User: How can a nanobody grip a site that mixes aromatic rings, charged side chains and exposed loop backbone? The target is a C2H2-type domain-containing protein from Fusarium, possibly just one domain of it.

Target: MTGLATYTNAIITLRPSQLQKLKSLGLYYNSPEPAIICIKYGFAINPTHAPRHPGDKHHIPKSARRGLKPLIYSLNLPNPETLPLQPNGSPPHPNLTVYKGSACKHCGLRSISEKVLLAHMKSKHSKDIKLAAQQQTRHWLSDHIQQGLSFQSWSANDIRRSWIIADNNPTVPITPRIRS

Starting nanobody: EVQLVESGGGLVQAGDSLRLSCTASGRTSSILLMAWFRQAPGKEREFVSVILLSRDAPDYADSVRGRFSISADSAKNTVYLQMNSLKPEDTAVYYCAVAFSFNFDGMPDESEYDHWGQGTQVTVSS

Predicted complex (target, then binder):
């Protein structure tokens, strides 16, 4: 039995005027995962920073932000780092930034930097690197790293807590036919 | 690997305008941010402007806000810096930089930019 309460935050429905106020400040109230998302930069804002965010990052004057702090605090928002990740293969969230990158095929570690993935391979999968070097495999990186992935996450630059999206970039249909 | 080529620098008079360009080539698909920094003689390199490409979202240093405008042409992998109402204090070498990530509180600091251009000189005479 877990001693910690599993809680469900009630989804608070805002009035249309409150939603319009948020939108005018460049903010989006997300559900069912409760968050205030910065539309401009595409991430869920920590609730403690959210009242200042339109002034700091959107350069909106204080007079236009009156009442924002009590509105945001009334939502009782969780830290975005605690929001449940979306399943891999989810459709793109329209208000979150899309990151392009790769993943380690061995453990699923994701990164937008191949340099980070190479260091990871050397640190955690050195046997596989040594084997590939001994065999002089021409394409060992592609054997261990899945490239060309698209990710989203709730928090800015938080690829460790991300999910792979089905961005469905249709390959331009002009590809040579393979004839059997 | 990414290569960056700046252009558009030159000598102008105070009050004039100038447009810088930076074209990225190579493995550009993972580029998240394209930015301009500048370095005056004897000073540290400082942030000027940045754009988040996927959302077309610009930001600026306070010293240039309202005078400079950054934009991108994704079809050409090119970012532009339109510099209006130039002042002698804007004299510097302007560098293009790209980053694959950003921090919550704004744009990555200088050390987090992954690739840099060679720079282009802008000189504003009084």
């Amino acid at each position: 039995m877990t001693g910690l309460a599993t809680y469900t935050n009630a989804i608070i429905t805002l009035r249309p005027s409150q939603l319009q106020k948020l939108k005018s400040l460049g903010l989006y109230y997300n559900s069912p995962e409760p968050a205030i998302i910065c539309i401009k930069y595409g991430f869920a804002i920590n609730p403690t920073h959210a009242p200042r965010h339109p002034g700091d990052k959107h350069h909106i004057p204080k007079s236009a932000r009156r009442g924002l702090k009590p509105l945001i605090y009334s939502l009782n928002l969780p830290n975005p780092e605690t929001l449940p990740l979306q399943p891999n293969g989810s459709p793109p969230h329209p208000n979150l930034t899309v990151y392009k990158g790769s993943a380690c095929k061995h453990c699923g570690l994701r990164s937008i930097s191949e340099k980070v993935l190479l260091a990871h391979m050397k640190s955690k999968h050195s046997k596989d690197i040594k084997l590939a070097a001994q065999q002089q495999t021409r394409h060992w990186l592609s054997d261990h790293i899945q490239q060309g992935l698209s990710f989203q996450s709730w928090s800015a630059n938080d690829i460790r807590r991300s999910w792979i999206i089905a961005d469905n970039n249709p390959t331009v249909p002009i590809t040579p036919r393979i004839r059997s | 690997e990414v290569q960056l080529v700046e252009s558009g620098g030159g000598l102008v008079q105070a009050g004039d305008s100038l447009r810088l360009s930076c074209t990225a080539s190579g493995r550009t698909s993972s580029i998240l941010l394209m930015a301009w920094f500048r370095q005056a003689p004897g000073k540290e390199r400082e942030f000027v402007s940045v754009i988040l490409l996927s959302r077309d979202a610009p930001d600026y240093a306070d010293s240039v806000r309202g005078r400079f405008s950054i934009s991108a042409d994704s079809a050409k992998n090119t970012v532009y810096l339109q510099m209006n109402s130039l002042k002698p204090e804007d004299t510097a070498v302007y560098y293009c930089a790209v980053a694959f990530s950003f921090n919550f509180d704004g744009m990555p600091d200088e050390s987090e930019y992954d690739h840099w251009g060679q720079g282009t000189q802008v000189t504003v005479s009084s």

Reply: It needs to cover the rings while supplying partners for the polar groups. Here every structure and binding outcome is a computed prediction, untested by experiment. Numbering runs sequentially along each chain, with no antibody scheme.

User: The binder's CDR3 residue F102 lies against target F43 and A156, and its backbone hydrogen-bonds to N157. What does F102→W do?

Reply: It is predicted to strengthen binding and becomes the running best. W102 rests on target Y41 instead, where its broader ring may cover more surface.

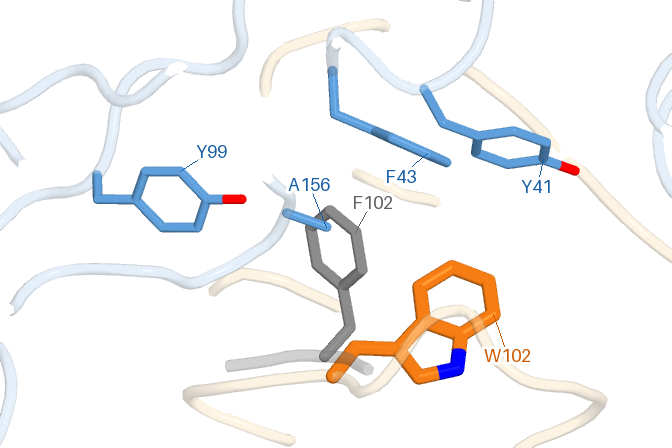
F102→W near target Y41, F43, Y99 and A156, with the old side chain gray, the new one orange and target residues blue. Only one of the repeated predictions is pictured each time, with dashes for its possible hydrogen bonds; only those that persist from model to model count as bonds in the text.

User: In CDR2, the backbone of P58 hydrogen-bonds to target K40, and D59 bonds to target H59. What about P58→F/D59→E?

Reply: The modelled interface deteriorates sharply. Both bonds survive and E59 adds a salt bridge to target K40, so the contacts don't explain the loss.

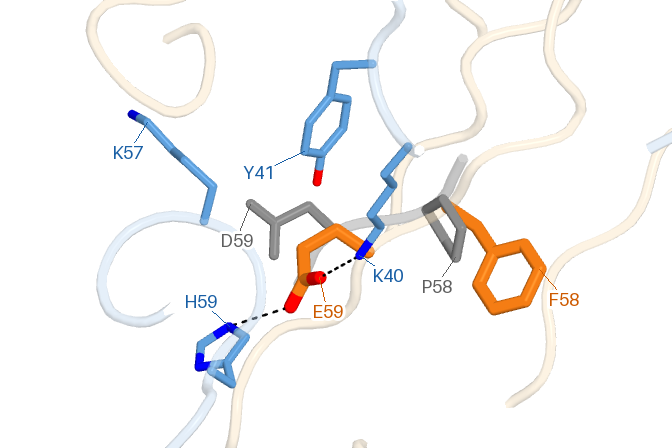
P58→F/D59→E beside target K40, Y41, K57 and H59.

User: Binder A57 touches target K40 and Y41, while F104 touches Y41 and F43. And A57→M/F104→L?

Reply: Predicted binding is far weaker, and the nanobody has no reliable placement. Methionine may crowd a snug spot, but either mutation could be responsible.

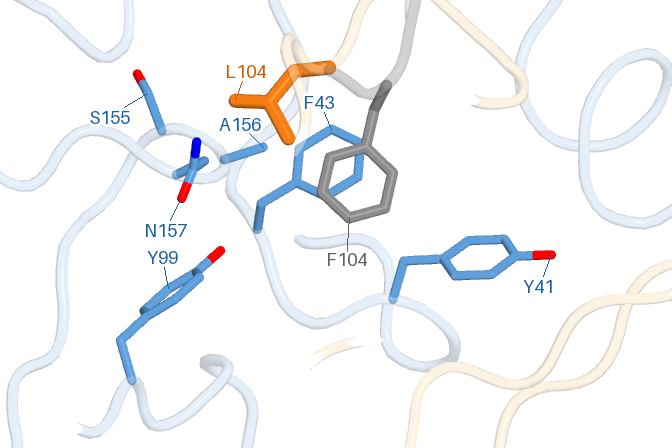
F104→L, overlaid on the earlier pose, near target Y41, F43, Y99 and A156.

User: In CDR3, F100 grazes target I112, and E112 has no lasting contact. How does F100→Y/E112→L fare?

Reply: The modelled interface improves, making this the running best. Neither residue gains a partner, but binder W102 now hydrogen-bonds to target Y99 and touches A156. The effect may be indirect, through the loop's shape.

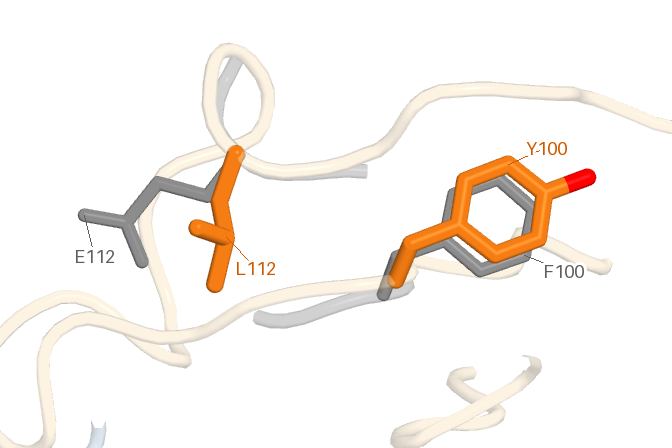
F100→Y/E112→L, with no target residue close enough to draw.

User: CDR1's L32 leans on target Y99, and CDR2's S54 brushes T97 and V98. What follows from L32→A/S54→Y?

Reply: This mutant is predicted to weaken binding greatly. Y54 reaches target T97 and Y99, but A32 loses contact and W102 loses its bond to Y99. The tyrosine apparently cannot make up for the leucine, or is itself intrusive.

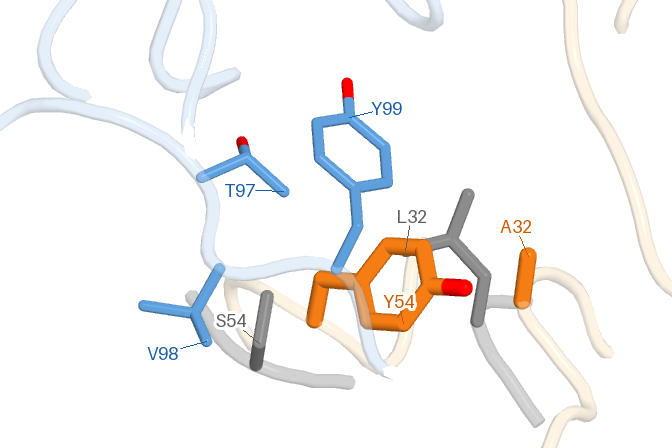
L32→A/S54→Y by target T97, V98 and Y99.

User: Binder F104 now meets target Y41, F43, H53 and K57, and D105 forms a salt bridge with that lysine. What of F104→R/D105→A?

Reply: The modelled interface deteriorates badly, leaving no trustworthy pose. Adding positive charge near target K57 while removing its acidic partner is a plausible cause.

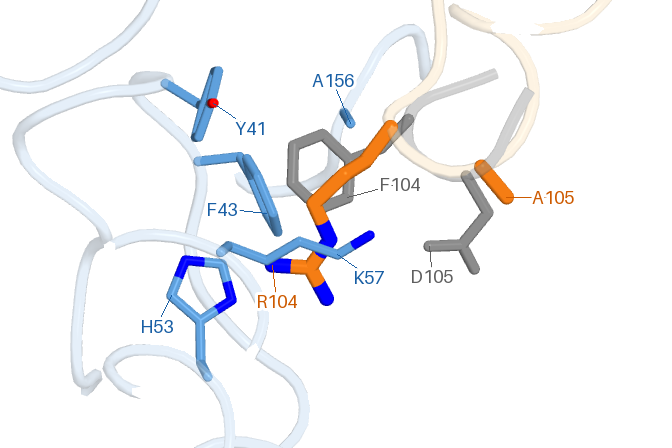
F104→R/D105→A, overlaid on the earlier pose, near target Y41, F43, H53 and K57.

User: Binder S29 skims target K100, and L32 sits on Y99. What happens with S29→G/L32→G?

Reply: Predicted binding weakens steeply. G29 still skims K100, but G32 loses Y99, the nanobody shifts, and its R55 drops a bond to target L96. Both mutants that shrink L32 suffer, suggesting Y99 needs that nonpolar cover.

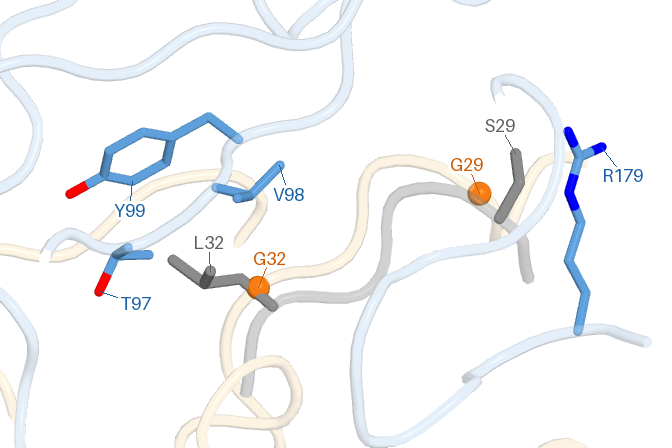
S29→G/L32→G near target T97, V98 and Y99.

User: CDR2's R55 hydrogen-bonds to the backbone of target I39, P94 and L96, and lies along Y41, G42, N95 and T97. And R55→Y?

Reply: This alone makes the modelled interface deteriorate severely, with no dependable docking. Arginine can donate hydrogen bonds to several backbone carbonyls at once, which a stiff ring with one hydroxyl probably cannot imitate.

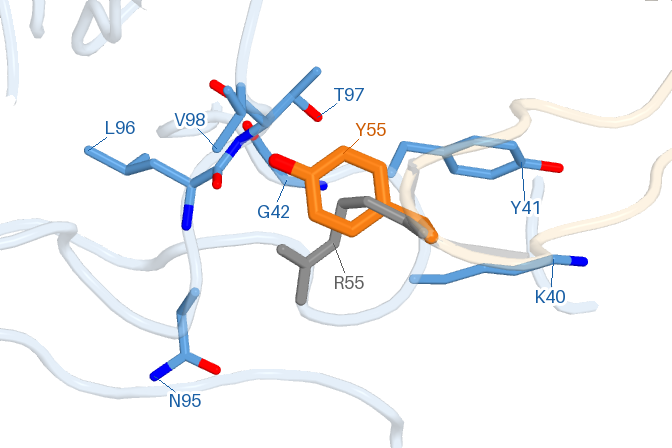
R55→Y, overlaid on the earlier pose, among target Y41, G42, N95, L96 and T97.

User: Binder W102 touches target Y41, Y99, A156 and N157, while F104 spans Y41, F43, H53 and K57. What about W102→H/F104→H?

Reply: Binding is predicted to weaken markedly. H102 keeps the hydrogen bond to target Y99 and H104 still meets F43, but both leave Y41. These smaller, more polar rings likely cover the aromatic patch poorly.

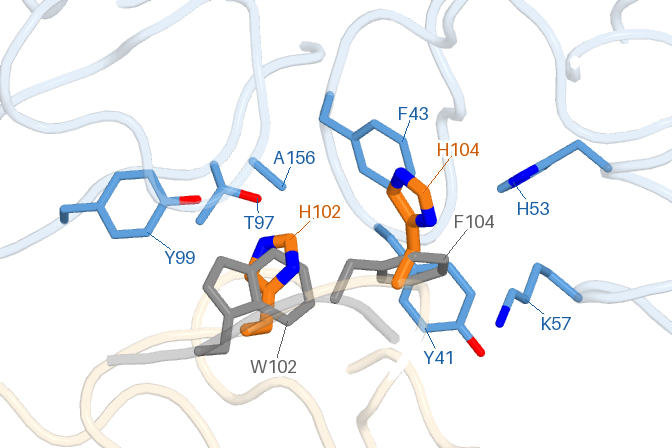
W102→H/F104→H near target Y41, F43, K57 and Y99.

User: With binder S54 at the edge of target T97 and V98, and F104 on that same patch, how does S54→T/F104→W do?

Reply: The modelled interface deteriorates, though less drastically. T54 remains peripheral, while W104 keeps target F43, H53 and K57 but loses Y41. Tryptophan may be too bulky here.

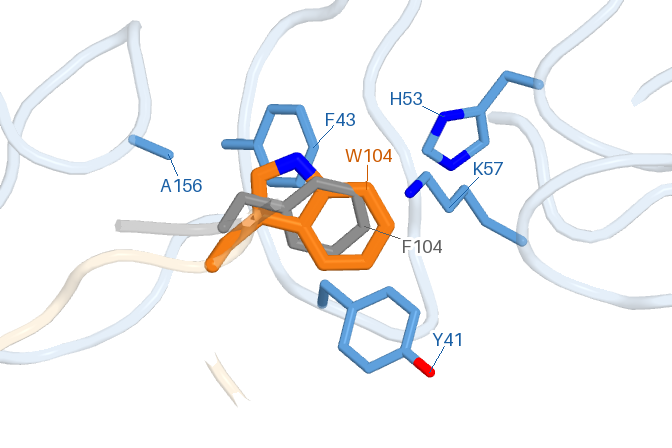
F104→W beside target Y41, F43, H53 and K57.

User: Binder S54 only brushes target T97 and V98, as Y100 does target I112. What does S54→I/Y100→M bring?

Reply: Predicted binding is much weaker. I54 settles on target T97, M100 stays marginal, and binder R55 slips off N95. Bulk at 54 might disturb the neighbouring arginine, though no mutant changes 54 alone.

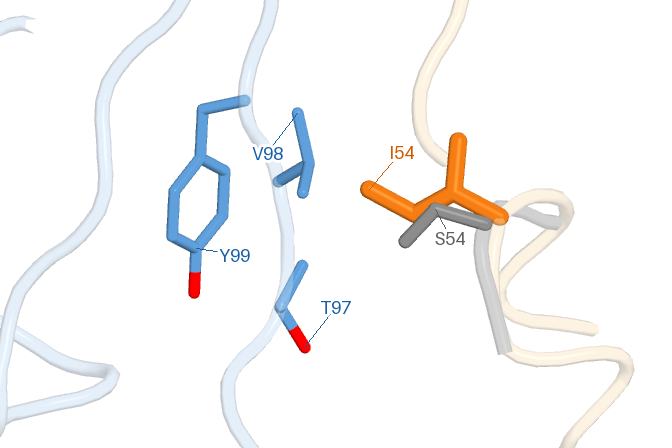
S54→I near target T97, V98 and Y99.

User: Binder Y100 grazes target I112, and F104 contacts Y41, F43, H53 and K57. What about Y100→F/F104→I?

Reply: The pair is predicted to strengthen binding and becomes the running best, restoring the original F100, which stays peripheral. I104 keeps all but H53. Binder W102 gains target F43, and S30 bonds to the backbone of target K100 and I112, although R55 loses its L96 bond. A compact branched side chain may let the loop settle better.

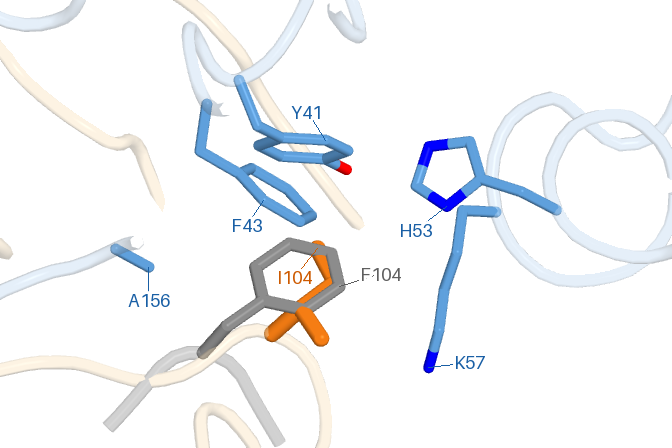
F104→I among target Y41, F43, H53 and K57.

User: In CDR2, L52 rests on target Y41, and P58's backbone bonds to K40 and Y41. And L52→V/P58→Q?

Reply: The modelled interface deteriorates heavily. V52 still touches Y41, but Q58 bonds only to K40, and binder S30 loses target I112, despite bonds regained by R55 and D59. Valine may fit less well than leucine.

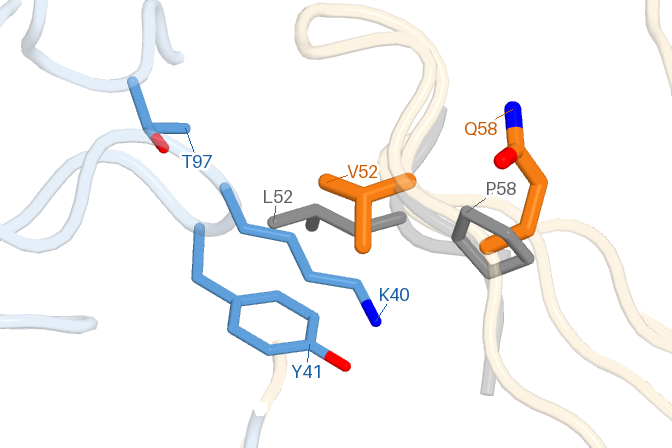
L52→V/P58→Q near target K40, Y41 and T97.

User: Binder L52 covers target Y41, and CDR3's S101 just reaches N157. What comes of L52→I/S101→T?

Reply: Binding is predicted to weaken substantially. I52 keeps Y41, T101 meets target I112, and W102 gains contacts, but binder S30 and P58 lose their bonds to I112 and Y41 respectively. Branching close to the backbone, shared by valine and isoleucine, may not suit position 52.

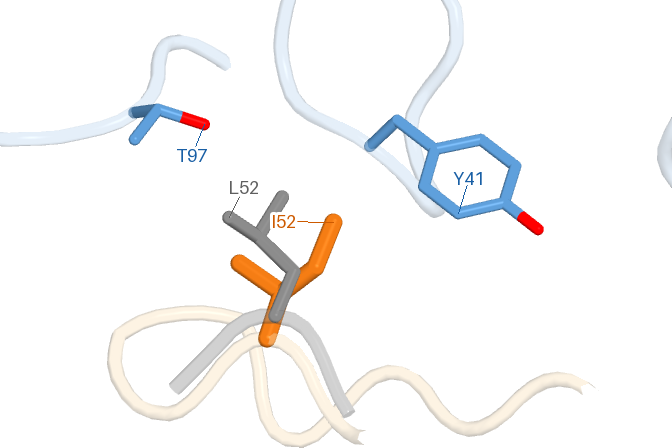
L52→I beside target Y41 and T97.

User: CDR1's R27 forms a salt bridge with target E114, and P58 bonds to K40 and Y41. What about R27→L/P58→G?

Reply: Predicted binding is about unchanged, so the running best stands. The bridge disappears and G58 bonds only to K40, while binder D59 regains target H59. Neither the bridge nor the proline seems essential, so the earlier losses with F58 and Q58 may reflect their bulk or the accompanying mutations.

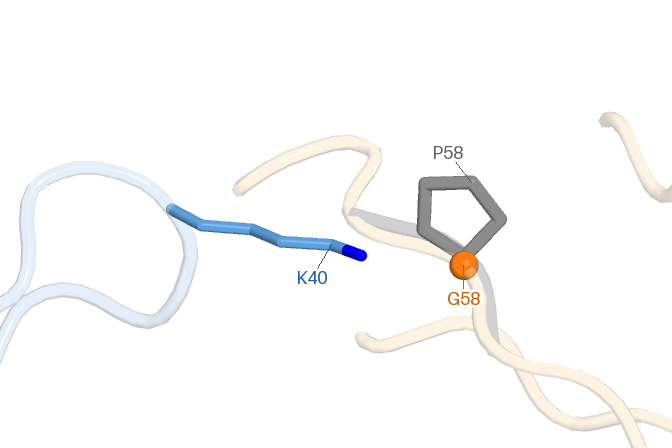
P58→G next to target K40.

User: Binder L32 sits against target Y99. What does L32→M do?

Reply: The modelled interface holds level, and leucine stays. M32 also covers Y99, presumably because it is similarly sized and nonpolar, and binder R55 recovers its bond to target L96.

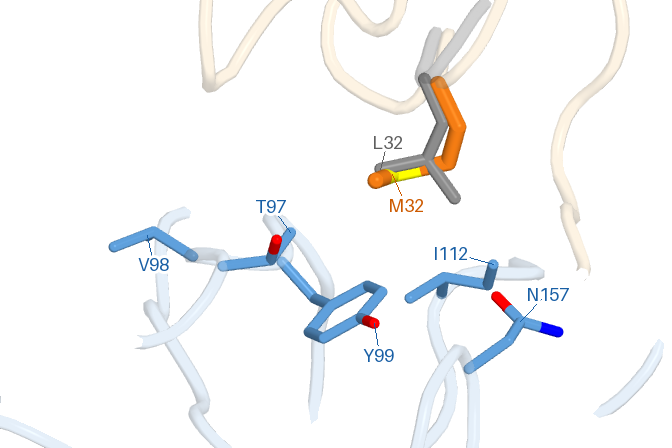
L32→M near target T97, Y99 and I112.

User: Which design is best overall, and what does this target want?

Reply: The best carries F102→W/F104→I/E112→L. Its interface is confidently modelled and predicted to be far better than the starting one.

Final nanobody: EVQLVESGGGLVQAGDSLRLSCTASGRTSSILLMAWFRQAPGKEREFVSVILLSRDAPDYADSVRGRFSISADSAKNTVYLQMNSLKPEDTAVYYCAVAFSWNIDGMPDESLYDHWGQGTQVTVSS

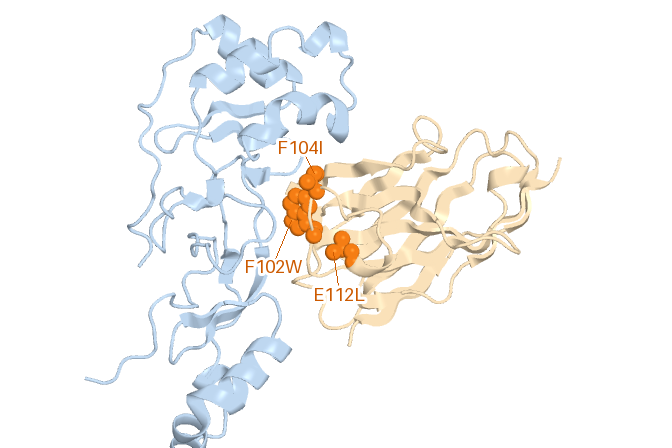
The final complex, target pale blue and binder pale orange, with side chains that differ from the start as orange spheres.

The predictions favor nonpolar cover for target Y41, F43 and Y99: tryptophan at binder 102, compact isoleucine at 104, leucine at 52, and leucine or methionine at 32. They favor arginine at 55 for the target's exposed backbone. The best design also keeps D105 against target K57, S30 bonded to target backbone, and small residues at 54 and 57, though none of these is changed in isolation. The binder's R27 salt bridge appears dispensable.

The clearest thing to avoid is tyrosine in place of R55. Paired mutations also argue against shrinking 32, valine or isoleucine at 52, enlarging 54 or 57, histidines on the aromatic patch, and tryptophan or positive charge at 104.